# Nanobody variants against a Paraburkholderia RidA family protein

The target was a RidA family protein from Paraburkholderia.

Target sequence: MEQSMRYSALGSLTSPKTKQRDNNPTIRPKLRWLMMSGNAHLLSSKRISTSIEEQSENVWRSTIDALEKAGMTVHDIVKVTQYLKLEEHIPLYSAIRDKYLEGAMPASTLLVVPHLDPSSRLVDVEIIAAKDDLEFSTKQ

Starting nanobody, numbered sequentially rather than by an antibody scheme: QLQLVESGGGLVQAGGSLRLSCTASGSTYGMGWFRQGPGKEREFVAVIITRSGSTYYVDSVKGRFTISRDNAKNTLYLQMNSLKSEDTAVYYCAAYVDYGSGGLYWGKGTRVTVSS

In silico complex, binder last:
């Protein structure tokens, strides 16, 4: 069972209400945010792979699972921040990421860093996603 | 718009050798090879970082394949030795210019067939 347990914020954000009643009720913007680390910690007997291929697949599957649980897709990602331990891993990691992104084009930052926690980690991914639930009222 | 043109594919007997080339139309941060075998997803083979020369290979080709680059010609090479039938695939050149954050550029591919 994968975990994406590192949320910094959850929930829906709505526009502040004024004292007056809103007389345009058929459209209610409802901005929801998801901020997460791709540090999927598998609590079962699964081990951390030594392979950048498996780690990249795992972190992106974990990211997709968290998006789905939040009612979002990869197209709701607005920012991806990616940390790799070795710069020679960039092309393989990037090809895996692009497969999971399915053509989505979030703002993207990739850094090569000397250490990831735990020390066996070769890649870590953080995302910010936002969904504007502009679904119209069903009373129409 | 970065363009990548591969060459050097062909038919070769198992145990043989083949050298692939890929010429880039502009500057790259790194270049590499991927391959797609029959009925399989495209998989990583090898990469070389343009400035540092650092390389990384998938385990199944280590010791048999060598990636190299001629920086003056913007040309990437893959020397493939001790070829096996499992190496049969379309080989794609790939490159990136911005640490890969904007994605990879791809060539059209060159076919390698390894016969028993």
């Amino acid at each position: 069972m994968e975990q994406s347990m590192r949320y910094s914020a959850l929930g829906s954000l709505t526009s502040p209400k004024t004292k007056q009643r809103d007389n345009n009720p058929t459209i209610r913007p409802k901005l929801r945010w998801l901020m997460m680390s791709g540090n999927a910690h598998l609590l079962s007997s699964k081990r951390i792979s030594t392979s950048i291929e498996e780690q990249s697949e795992n972190v992106w599957r974990s990211t997709i699972d968290a998006l789905e649980k939040a009612g979002m897709t990869v197209h709701d990602i607005v920012k991806v921040t990616q940390y790799l331990k070795l710069e020679e891993h960039i092309p393989l990691y990037s090809a895996i990421r692009d497969k999971y992104l399915e053509g989505a084009m979030p703002a993207s930052t990739l850094l090569v860093v000397p250490h990831l926690d735990p020390s066996s980690r070769l890649v870590d991914v953080e995302i910010i996603a936002a969904k504007d639930d502009l679904e119209f009222s069903t009373k129409q | 718009q970065l363009q990548l043109v591969e060459s050097g594919g062909g038919l070769v007997q198992a145990g043989g050798s083949l050298r692939l080339s890929c010429t880039a139309s502009g500057s790259t941060y790194g270049m590499g090879w991927f391959r797609q075998g029959p009925g399989k997803e495209r998989e990583f083979v090898a990469v070389i970082i343009t400035r540092s020369g650092s390389t990384y290979y998938v385990d199944s080709v280590k010791g048999r394949f060598t990636i190299s680059r001629d920086n003056a010609k913007n040309t990437l090479y893959l020397q493939m030795n001790s070829l096996k039938s499992e190496d049969t695939a379309v080989y794609y050149c790939a490159a990136y210019v911005d640490y890969g954050s904007g994605g990879l550029y791809w060539g059209k591919g060159t076919r390698v067939t390894v016969s028993s």

All structures and binding outcomes below were computed, and none was measured.

## 1. G100A

Binder G100 made a backbone hydrogen bond to target R97. G100A likely favored complex formation, and this variant became the parent sequence. A100 formed a backbone-to-backbone hydrogen bond with target L110, while the backbones of binder S101 and G102 gained bonds to target R97 and S94, respectively. Alanine, being less flexible, may have encouraged this loop arrangement.

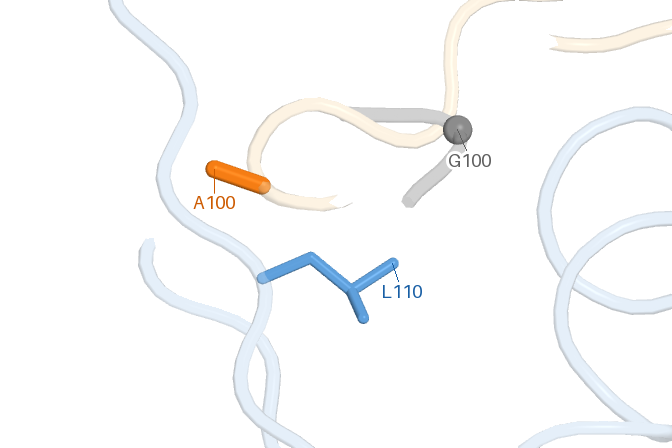
G100A near target L110, with the old binder overlaid on the new pose (old side chain gray, new one orange, target residues blue). Here and below, any dashes link polar atoms that lie close in one sampled model; the description keeps to bonds found in a majority of the models.

## 2. I49H

Binder I49 packed against target E87 and E88. With I49H introduced, the predicted verdict for binding was severe impairment. No reliable pose emerged, so contacts could not explain the result. A polar ring may have been a poor substitute for an aliphatic side chain.

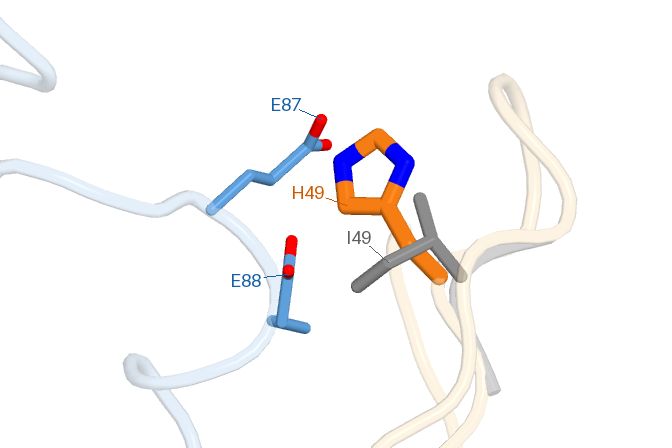
I49H near target E87 and E88, with the variant overlaid on the earlier pose.

## 3. I49M + S101T

Binder I49 lay against target E87 and E88, and the backbone of binder S101 hydrogen-bonded to target R97 and S108. I49M + S101T appeared highly beneficial to predicted binding, and both mutations were carried forward.

M49 retained both glutamate contacts. T101 kept the R97 bond and packed against S108. Binder S52 gained a hydrogen bond to E87, and binder S54 came to rest on E88. Closer packing was a plausible cause, but neither mutation could be credited alone.

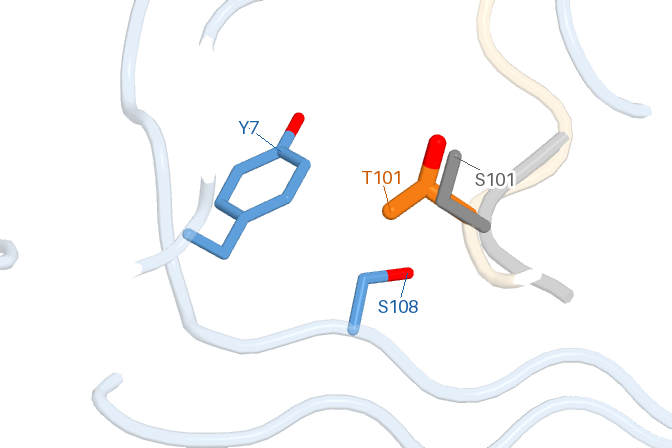
S101T with target Y7 and S108.

## 4. M49R

Binder M49 rested on target E87 and E88. M49R likely disfavored complex formation by a wide margin and yielded no dependable pose. Although arginine would complement the glutamates in charge, this position seemed to prefer nonpolar packing, perhaps against their methylene groups.

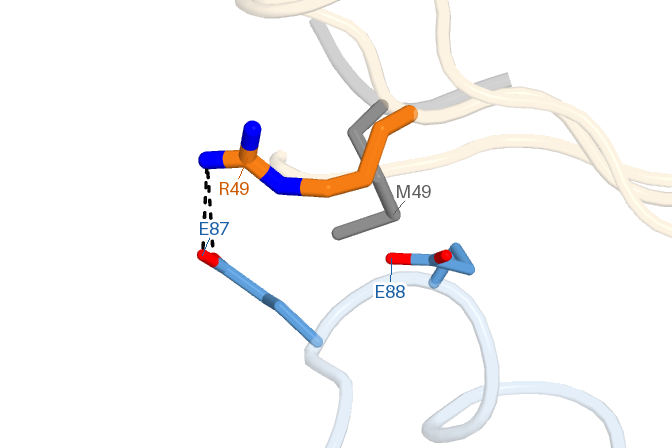
M49R beside target E87 and E88.

## 5. Y105L

Binder Y105 had no persistent contact with the target. When Y105L was introduced, the predicted verdict for binding was improvement, and the mutation joined the parent sequence. L105 made no lasting contact either, so the interface offered no explanation. An indirect effect on the neighboring loop was possible.

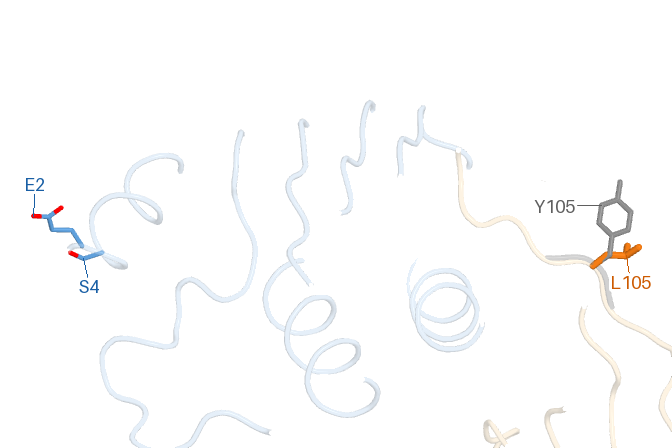
Y105L with target E2 and S4.

## 6. A100G

Binder A100 shared a backbone hydrogen bond with target L110. The reversion A100G appeared inconsequential for predicted binding, and the parent sequence kept alanine. G100 preserved that bond, and new hydrogen bonds linked binder Y56, T101 and G102 to target E53, S108 and R97, respectively. The intervening mutations may have made alanine's methyl group dispensable.

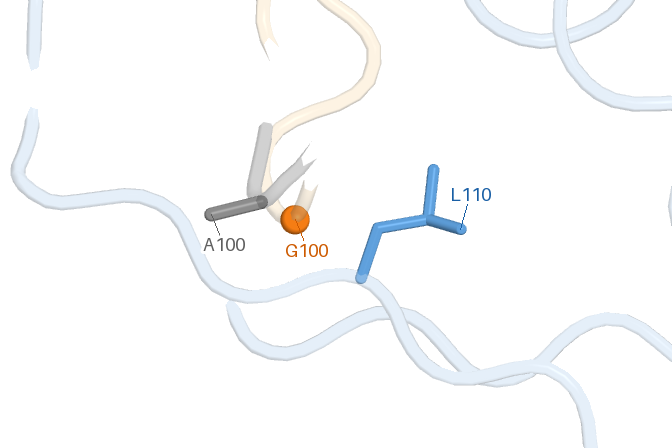
A100G next to target L110.

## 7. T101A

Binder T101 packed against target S108 and bonded through its backbone to target R97. T101A likely disfavored complex formation. A101 only grazed those residues, and the bonds from binder A100 to target L110 and binder G102 to target S94 disappeared, although binder M49 gained contact with target P91. Threonine probably helped position the surrounding backbone.

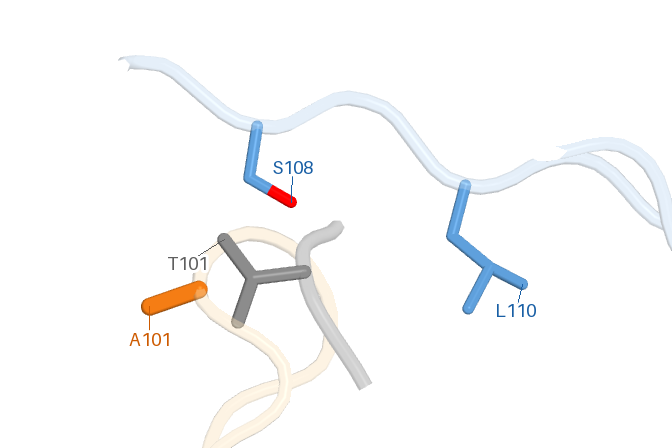
T101A with target S108 and L110.

## 8. M49H + G102E

Binder M49 contacted target E87 and E88, while binder G102 made a backbone hydrogen bond to target S94. With both mutations in place, predicted binding was severely impaired. The binder could not be placed with confidence. Histidine at 49 had already fared badly and may have been enough, leaving the effect of G102E unresolved.

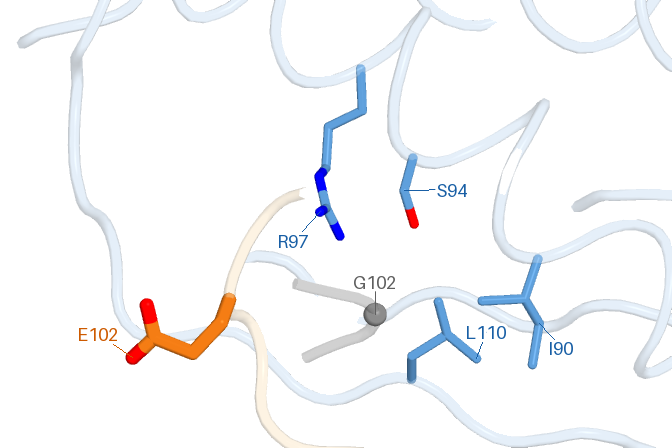
G102E near target I90, S94, R97 and L110, with the variant overlaid on the earlier pose.

## 9. V47F

Binder V47 sat against target E88 and P91. V47F appeared highly detrimental to predicted binding. F47 touched only P91, binder S52 lost its bond to target E87, and binder S54 and Y56 lost contact with E88. The larger ring probably pushed this face of the binder away from the target helix.

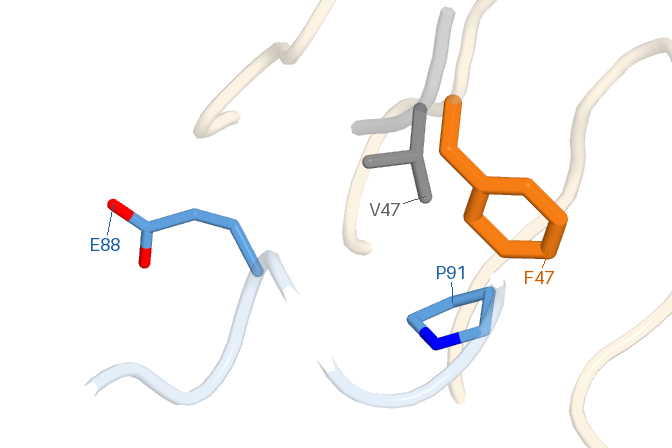
V47F beside target E88 and P91.

## 10. Y56A

Binder Y56 packed against target I52, E88 and H89. Y56A was predicted to disfavor complex formation. A56 reached only E88, and a new backbone bond from binder G102 to target R97 apparently did not compensate. Alanine seemed too short to span the surface that the ring had covered.

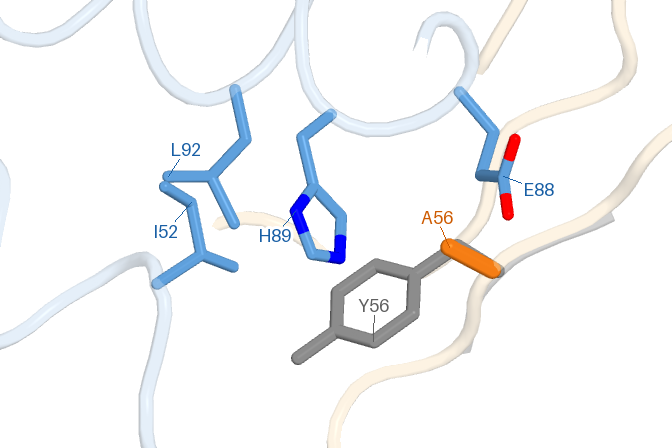
Y56A with target I52, E88, H89 and L92.

## 11. V47R

In the parent sequence, binder V47 touched target E88 and P91. Once V47R was introduced, the computed verdict for binding was severe impairment.

R47 packed against E88 and hydrogen-bonded to its backbone. Binder M49 and Y96 picked up P91, and binder G102 bonded to target R97. However, binder S52, S54 and Y56 lost their respective contacts with target E87, E88 and I52. As with phenylalanine, extra bulk probably displaced the neighbors.

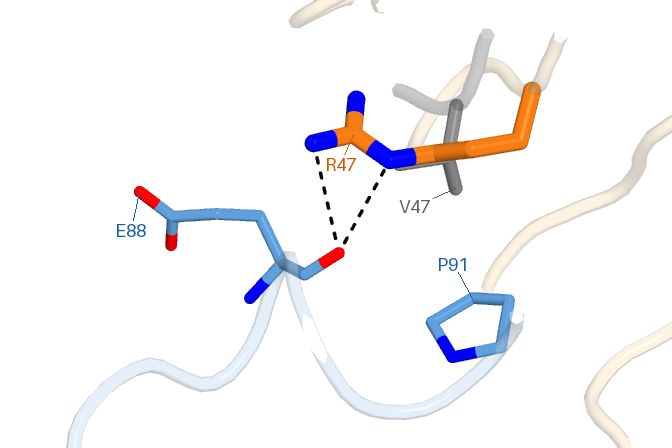
V47R beside target E88 and P91.

## 12. A100H

The backbone of binder A100 paired with that of target L110. A100H appeared to make little difference to predicted binding and was not retained. H100 kept the same hydrogen bond. Because this contact used only main-chain atoms, it could presumably accommodate quite different side chains.

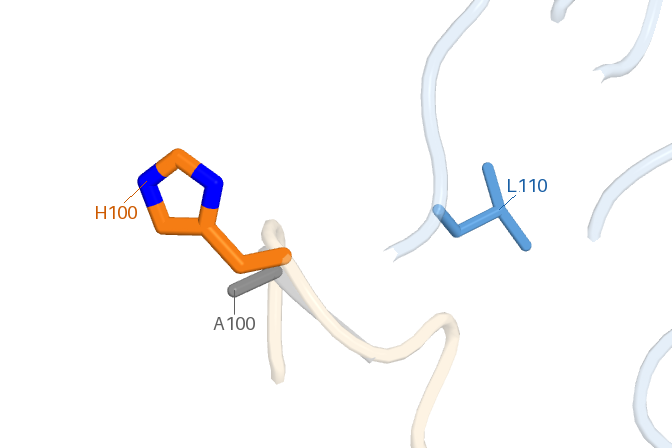
A100H next to target L110.

## 13. Y56S

Binder Y56 lay across target I52, E88 and H89. Y56S likely disfavored complex formation. S56 kept only the E88 contact, while binder G102 gained a backbone bond to target R97. The resemblance to Y56A suggested that a hydroxyl group could not replace the ring's reach and packing surface.

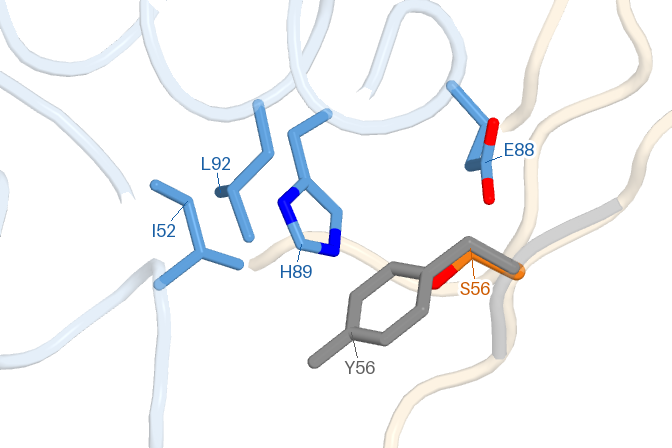
Y56S with target I52, E88, H89 and L92.

## 14. G102D

Binder G102 hydrogen-bonded through its backbone to target S94. With G102D introduced, the modelled verdict for binding was impairment.

D102 formed a salt bridge with target R97 and both packed against and hydrogen-bonded to target S108. Meanwhile, binder T101 lost those same partners, and binder A100 lost its bond to target L110. Aspartate seemed to compete with its neighbor, disrupting more than it added.

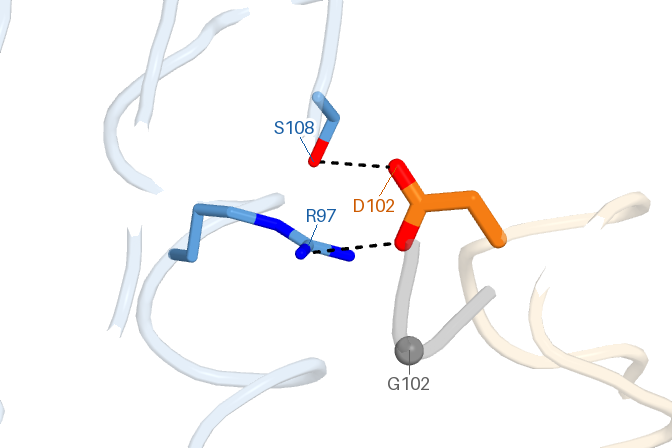
G102D near target R97 and S108, with the old binder overlaid on the new pose.

## 15. T101Y

Binder T101 touched target S108 and made a backbone bond to target R97. T101Y appeared strongly detrimental to predicted binding. Y101 found no stable partner, binder A100 bonded to S108 instead of target L110, and binder E41 lost its salt bridge with target K99. Although binder M49 gained contact with target P91, tyrosine was probably too large for the existing loop arrangement.

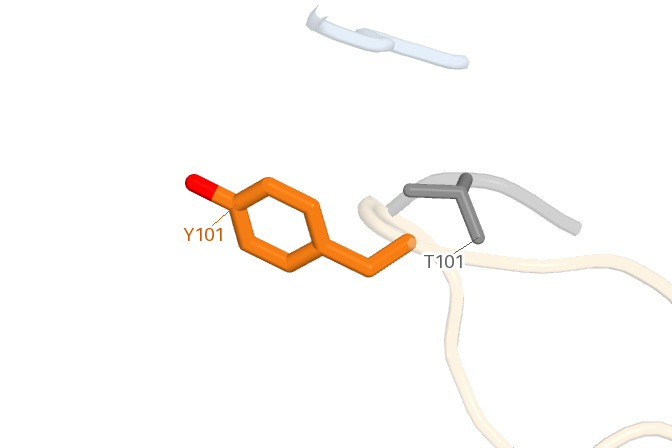
T101Y, with the old binder overlaid on the new pose and no target residue close enough to draw.

## 16. Y96L

Binder Y96 packed against target I90. Y96L likely favored complex formation and was incorporated into the parent sequence. L96 kept the I90 contact, binder Y56 gained packing and a hydrogen bond with target E53, and binder Y99 gained a hydrogen bond to target E87. The smaller side chain may have let the binder settle more closely.

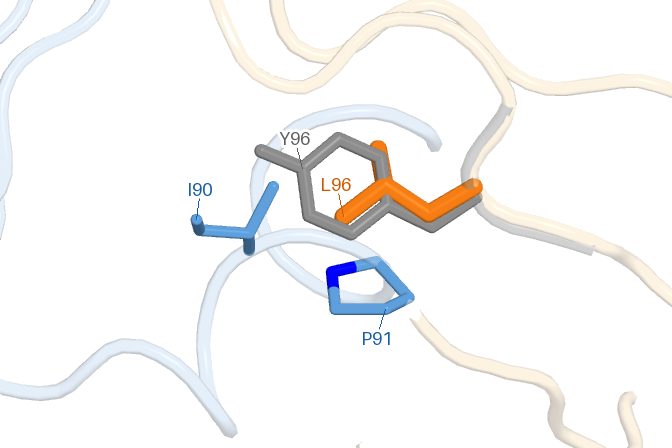
Y96L beside target I90 and P91.

## The best design and what the target favored

The best design carried I49M + Y96L + G100A + S101T + Y105L. Its predicted binding was far better than that of the start, and its interface was modelled with confidence.

Final sequence: QLQLVESGGGLVQAGGSLRLSCTASGSTYGMGWFRQGPGKEREFVAVIMTRSGSTYYVDSVKGRFTISRDNAKNTLYLQMNSLKSEDTAVYYCAALVDYATGGLLWGKGTRVTVSS

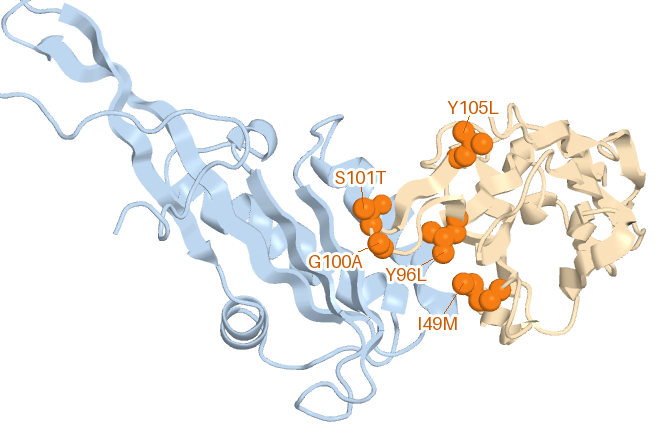
The final complex, with the target pale blue, the binder pale orange and side chains that differ from the start as orange spheres.

Along the target's helical surface around E87 to L92, the predictions favored well-fitted, largely nonpolar binder side chains: compact valine at 47, methionine at 49, tyrosine's large ring at 56 and leucine at 96. Binder F34, F44, L104 and W106 extended the packing around target P91 to A95, binder S52 and Y99 bonded to target E87, and binder E41 paired with target K99, though none of these was varied.

At target S94, R97, S108 and L110, the predictions favored backbone hydrogen bonds from binder residues 100 to 102. Position 100 tolerated glycine, alanine or histidine in the later parent sequence, while threonine suited 101 and glycine suited 102. Leucine was preferred at 105 without a steady contact.

The predictions argued against bulk at binder position 47, histidine or arginine at 49, small residues at 56, alanine or tyrosine at 101, and aspartate at 102. Preserving packing and backbone hydrogen bonds was favored over adding a complementary charge.